# Redesigning a minibinder for 2-oxo-4-hydroxy-4-carboxy-5-ureidoimidazoline decarboxylase

Bacterial target: MSRRAKAPTSTPLPLGRLNAMPAAEALEPCGGFFENSPWIVEEALKERPFESLHGFHAACMRVIHAAGVARQLELIRAHPDLVGRLAREGRLGQESTLEQAAAGLTQLTEEEIKAFETYNAAYHDRFGFPFVICARRNKKEAILAALPQRLEQTRTEEIRTALAEIGDIALLRMVDALREDT

Starting binder: SEERLFQRTMTEYYAELKRAKSRRAARRVFRRYLRRYRARTKSPEKFRKFRRVARIILESRLRKLQ

Predicted complex (target, then binder):
């Protein structure tokens, strides 16, 4: 069974059902909130019941922060190279996902493509892991501004920033897949 | 705009830096683009940022050269 980031679109799962269902069954709708890292949700579910999506999200983030740098790097490395793909797709005129379109990433100028290529290459050379940013929260201009800023960080600081972005991505996926009970 | 000037200059710098075949040539490219950006930007803050980022990129390239 795939634990990728997106399950097929369906009616959001009520949080009360998530709290009550067997943990193994909860991994199907929730195991993909973190790229190829179902262990995060699996561990966080031991803290049920959750009163809110924020509470569930916070439990997941505590699991990540407690896991140590090796597992944190594994999580970061599981993410696709979004910036490199966008630059390649922009040069080839290929269509991108709905998330990329919402961020304004389907209409890159030649200057923007060159800047993405430049910074992405420099980022990989410096850190050895993919650049992660929550595309739903950041338009192309913000992503272009963030890249040189992130390059200036130490490796430790950049890992922390990447994990925060992963948390934002997961929260948006939670909001898509779950709803709070009334 | 200052943001477009920054990105364009950095992109041109990176392209020239990739063509450098020696550590000496790479350092010459770095110094040339630092001067070029200094002459054009109206922001001392952006100049300092450009220098820091450009140095990071230079150091990465130097590790790949003899």

Every structure and binding change here is computed, not measured at the bench.

## Arg4→Glu/Thr11→Pro

Q: In the binder's first helix, Arg4 salt-bridges target Glu111 and Thr11 rests on target Lys114. Would Arg4→Glu/Thr11→Pro change predicted binding?

A: No, hardly at all, so the starting design remains the incumbent. Pro11 also reaches target Ala115 and Thr118, perhaps offsetting the salt bridges to Glu111 lost at binder positions 4 and 8.

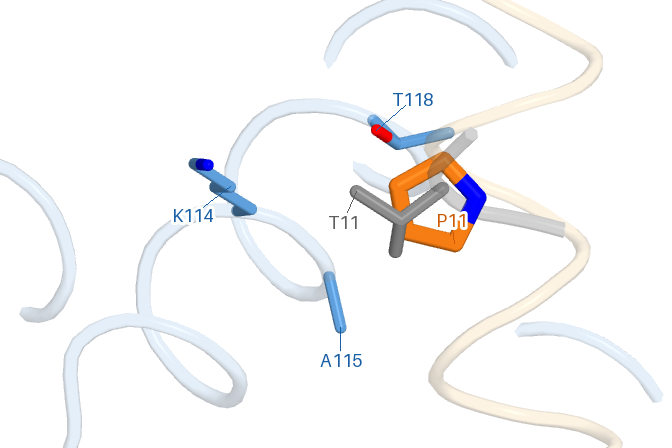
Thr11→Pro beside target Lys114, Ala115 and Thr118, with the old side chain gray, the new orange and target residues blue. Each close-up shows one of several predicted models, with close polar atoms joined by dashes; the text follows the consensus of the predictions, so the two can differ.

## Tyr14→Leu/Val53→Arg

Q: First-helix Tyr14 covers target Thr118 and Ala121, while third-helix Val53 meets target Pro148 and Glu152. Tyr14→Leu/Val53→Arg: keep or toss?

A: Toss; predicted binding worsens sharply. The mutant cannot be placed reliably. Losing a broad ring or forcing a long, charged side chain into a snug site could each be responsible.

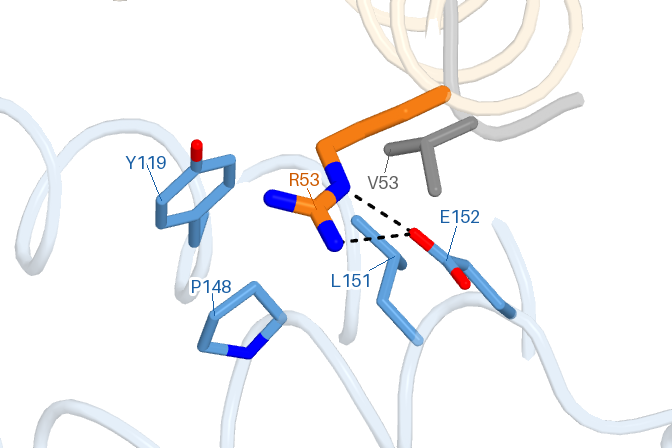
Val53→Arg near target Tyr119, Pro148, Leu151 and Glu152.

## Arg8→Ser/Arg52→Phe

Q: Binder Arg8 and Arg52 salt-bridge target Glu111 and Glu152, respectively. Does Arg8→Ser/Arg52→Phe strengthen, weaken or preserve binding?

A: Weakens it greatly, by this estimate. No dependable binding arrangement emerges, possibly because neither replacement offers the glutamates a positive charge.

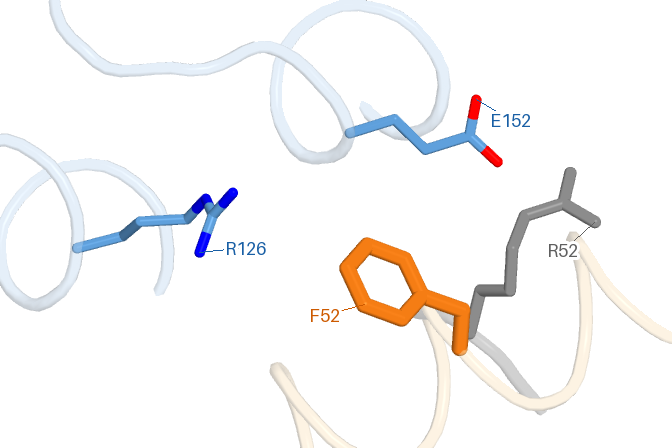
Arg52→Phe near target Arg126 and Glu152.

## Arg8→Asn/Thr11→Val

Q: Binder Arg8 pairs with target Glu111, and Thr11 leans on target Lys114. Is Arg8→Asn/Thr11→Val predicted to be a stronger binder or a weaker one?

A: A stronger one, and it becomes the incumbent. Asn8 only grazes Glu111, but Val11 adds target Ala115, and binder Tyr14 gains contact with target Ala122 and a hydrogen bond to Asp125. Swapping threonine's hydroxyl for a methyl plausibly suits this nonpolar patch, though the two substitutions arrive together.

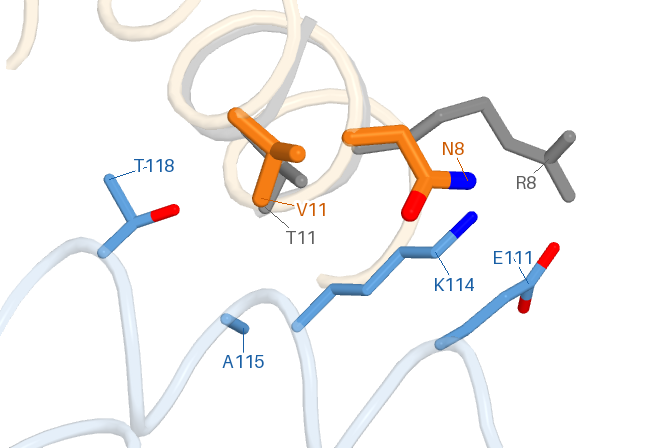
Thr11→Val and Arg8→Asn beside target Glu111, Lys114, Ala115 and Thr118.

## Gln7→Ile/Ile56→Leu

Q: Binder Gln7 hydrogen-bonds to target Tyr119 and touches Leu144; third-helix Ile56 lies against target Arg126 and Glu152. Does Gln7→Ile/Ile56→Leu favour binding or disfavour it?

A: Strongly disfavours it, in the model. Ile7 cannot make the hydrogen bond, Leu56 loses Arg126, and binder Phe6 and Val53 leave target Pro148. Both helices appear to sit less snugly.

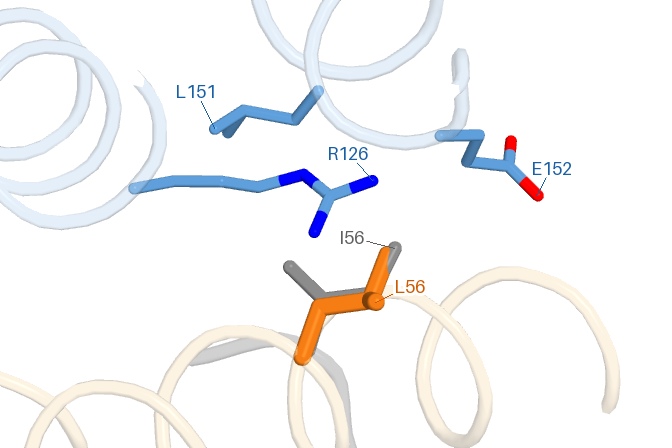
Ile56→Leu near target Arg126, Leu151 and Glu152.

## Val11→Gln/Lys49→Leu

Q: Binder Val11 contacts target Lys114 and Ala115, while third-helix Lys49 skims target Glu152 and its neighbours. Is Val11→Gln/Lys49→Leu a stronger binder than the incumbent?

A: No, it is predicted to be far weaker, with no trustworthy placement. Glutamine may be too long and polar for valine's site, and leucine offers Glu152 no polar partner.

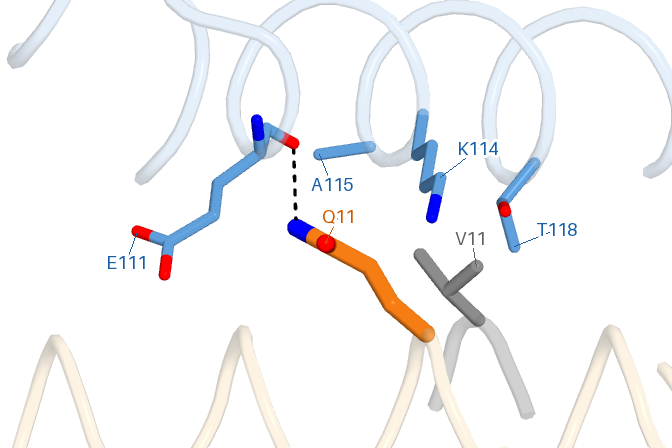
Val11→Gln near target Glu111, Lys114, Ala115 and Thr118.

## Glu3→Gln/Arg52→His

Q: Binder Glu3 brushes target Ala145, and Arg52 salt-bridges target Glu152. Would Glu3→Gln/Arg52→His leave the binder binding any differently?

A: Yes, more weakly, as modelled. Gln3 stays peripheral, His52 hydrogen-bonds to Glu152, and binder Lys49 takes over the salt bridge. Shorter, mostly neutral histidine seems an incomplete substitute for arginine.

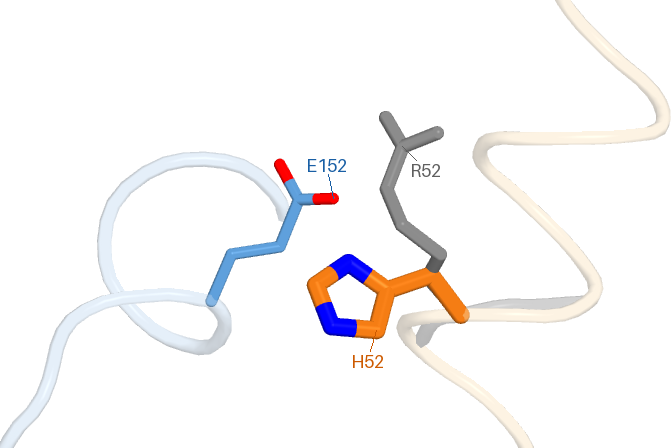
Arg52→His beside target Glu152.

## Gln7→Ala/Val11→Asn

Q: Binder Gln7 engages target Tyr119 and Leu144, and Val11 sits on target Lys114 and Ala115. Gln7→Ala/Val11→Asn: keep or toss?

A: Toss; computed binding falls steeply. The binder shifts, putting Ala7 against target Ala145 and Asn11 against Leu144, while binder Arg4 and Met10 lose their partners. The original side chains probably help hold the first helix in register.

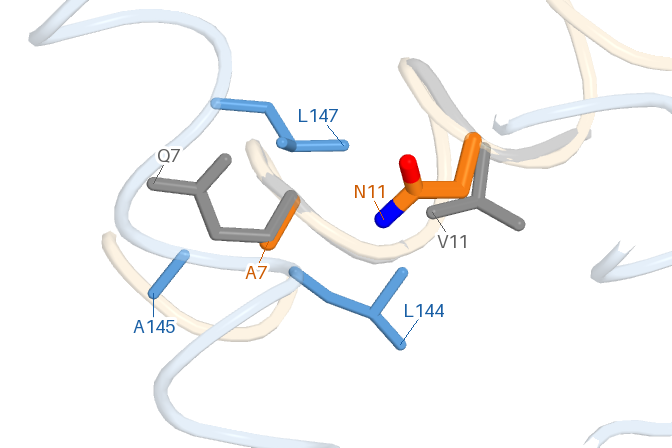
Val11→Asn and Gln7→Ala near target Leu144, Ala145 and Leu147, with the old binder overlaid on the new pose.

## Arg23→Leu/Lys64→Val

Q: Second-helix Arg23 has no lasting target contact, while third-helix Lys64 salt-bridges target Asp125. What is the best estimate of how Arg23→Leu/Lys64→Val affects binding?

A: It strengthens binding, by this estimate, making this mutant the incumbent. Neither new residue steadily touches the target and a salt bridge is gone, so the contacts do not explain the gain.

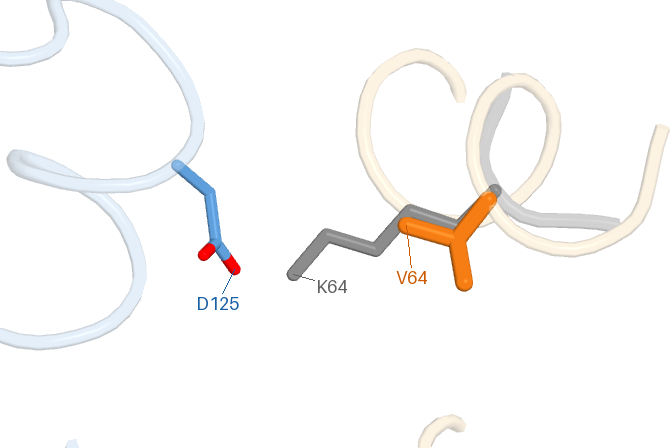
Lys64→Val near target Asp125.

## Tyr14→Arg/Ile56→Val

Q: Binder Tyr14 spans target Thr118, Ala121 and Ala122 and hydrogen-bonds to Asp125; Ile56 meets target Arg126 and Glu152. Is Tyr14→Arg/Ile56→Val stronger or weaker than the incumbent?

A: Much weaker in prediction, and its position on the target is uncertain. Like leucine earlier, arginine may cover these small residues less well than tyrosine's ring, but trimming Ile56 could also hurt.

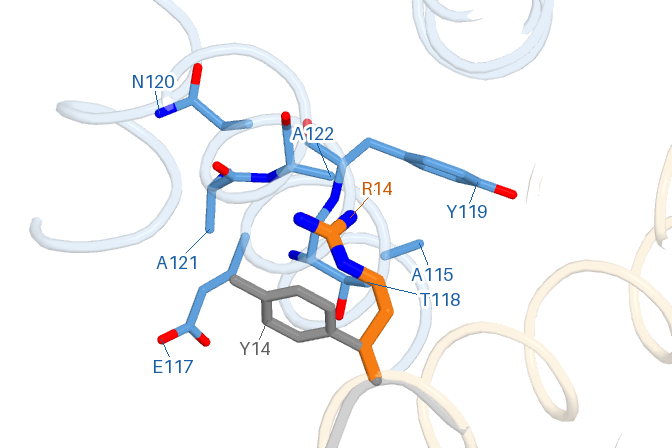
Tyr14→Arg overlaid on the earlier design's pose, near target Ala115, Thr118, Tyr119, Ala121 and Ala122.

## Asn8→Arg/Val53→Ala

Q: Binder Asn8 lightly touches target Glu111, and Val53 nestles against target Pro148 and Glu152. Does Asn8→Arg/Val53→Ala favour binding?

A: It is predicted to disfavour it heavily, and no convincing complex emerges. The starting design accommodates Arg8, so suspicion falls on Ala53, which may leave a gap beside Pro148.

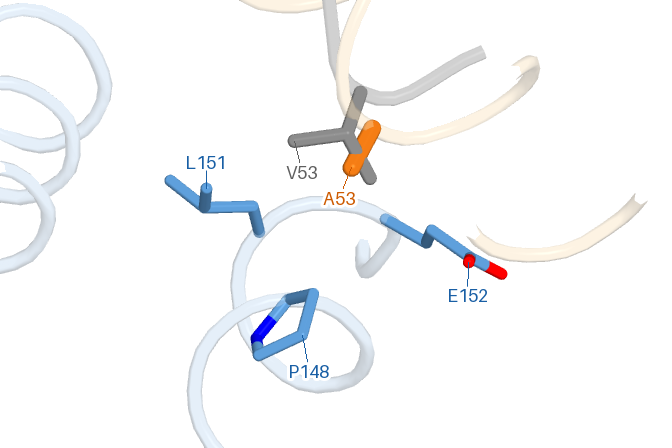
Val53→Ala near target Pro148, Leu151 and Glu152.

## Val11→Ala/Ile57→Met

Q: Binder Val11 rests on target Lys114 and Ala115, and third-helix Ile57 on target Ala122. Is Val11→Ala/Ile57→Met a stronger binder?

A: No, it is modelled as far weaker. Met57 additionally reaches target Tyr119, but Ala11 loses Ala115, binder Gln7 leaves target Leu144, and binder Val53 leaves Pro148. Shrinking one side chain while lengthening another may unsettle the fit.

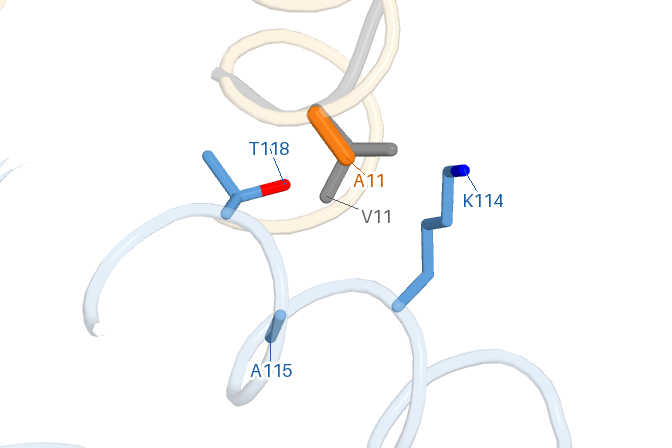
Val11→Ala beside target Lys114, Ala115 and Thr118.

## Gln7→His/Lys49→Gln

Q: Binder Gln7 hydrogen-bonds to target Tyr119 and touches Leu144, while Lys49 makes glancing contacts around target Glu152. Would Gln7→His/Lys49→Gln alter predicted binding?

A: Yes, it is expected to bind more strongly and becomes the incumbent. His7 preserves glutamine's contacts with a more rigid ring, and Gln49 hydrogen-bonds to Glu152. Either could supply the gain.

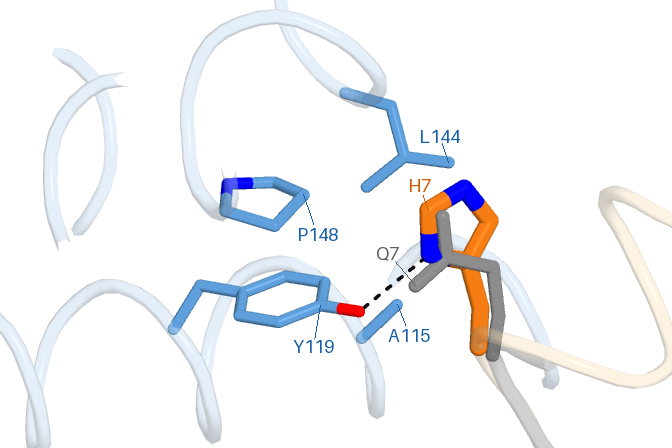
Gln7→His among target Ala115, Tyr119, Leu144 and Pro148.

## Val11→Thr/Arg52→Met

Q: Binder Val11 touches target Lys114 and Ala115, and Arg52 salt-bridges target Glu152. Val11→Thr/Arg52→Met: keep or toss?

A: Toss; predicted binding worsens. Met52 still lies against Glu152 but has no charge. Thr11 loses Ala115 and binder Tyr14 loses target Ala122, reversing contacts that arrived with valine and supporting its role.

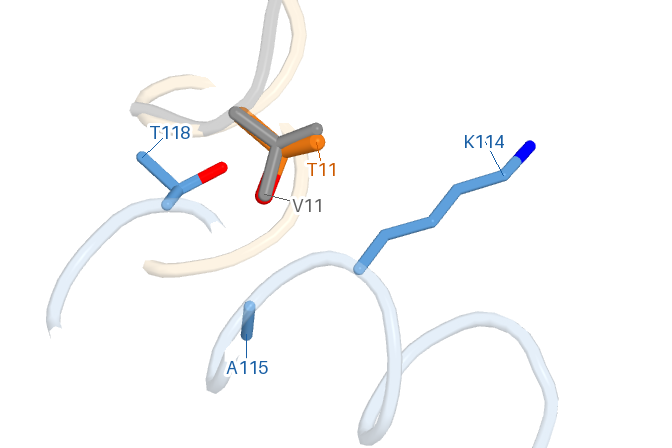
Val11→Thr beside target Lys114, Ala115 and Thr118.

## Asn8→Arg/Ser60→Arg

Q: Binder Asn8 now hydrogen-bonds to target Glu111, and third-helix Ser60 grazes target Asp125 and Arg126. Does Asn8→Arg/Ser60→Arg strengthen, weaken or preserve binding?

A: Preserves it, by this estimate, so the incumbent stays. Arg60 gains a salt bridge and a backbone hydrogen bond to Asp125, while Arg8 only skims Glu111. The changes may cancel, or these contacts may matter little.

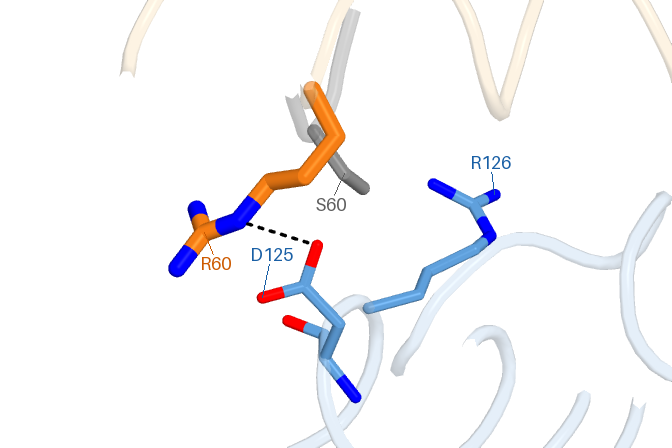
Ser60→Arg beside target Asp125 and Arg126.

## What this target wants

The best design carries Gln7→His/Arg8→Asn/Thr11→Val/Arg23→Leu/Lys49→Gln/Lys64→Val and is predicted to bind far better than the start.

Final binder: SEERLFHNTMVEYYAELKRAKSLRAARRVFRRYLRRYRARTKSPEKFRQFRRVARIILESRLRVLQ

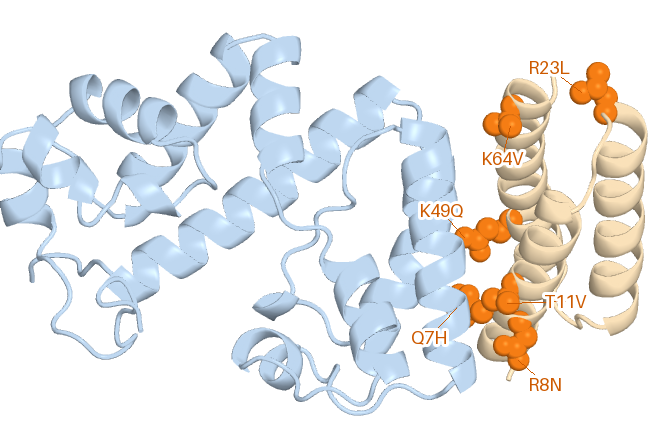
The final complex, with the target pale blue, the binder pale orange and side chains that differ from the start as orange spheres.

The predictions favour a close fit by the binder's first and third helices, though paired substitutions leave individual contributions uncertain. The first helix does best with a hydrogen-bonding His7 against target Tyr119, a compact, nonpolar Val11 on Lys114 and Ala115, and Tyr14's ring across Thr118, Ala121 and Ala122. Binder Phe6 and Met10 add nonpolar contact, while Arg4 and Asn8 engage target Glu111.

On the third helix, the predictions favour branched, nonpolar Val53, Ile56 and Ile57, with positively charged Arg52 and polar Gln49 facing target Glu152. They argue against resizing those nonpolar residues, replacing Tyr14 or Arg52, or removing the hydrogen bond at position 7. Salt bridges from binder positions 8, 60 and 64 appear dispensable.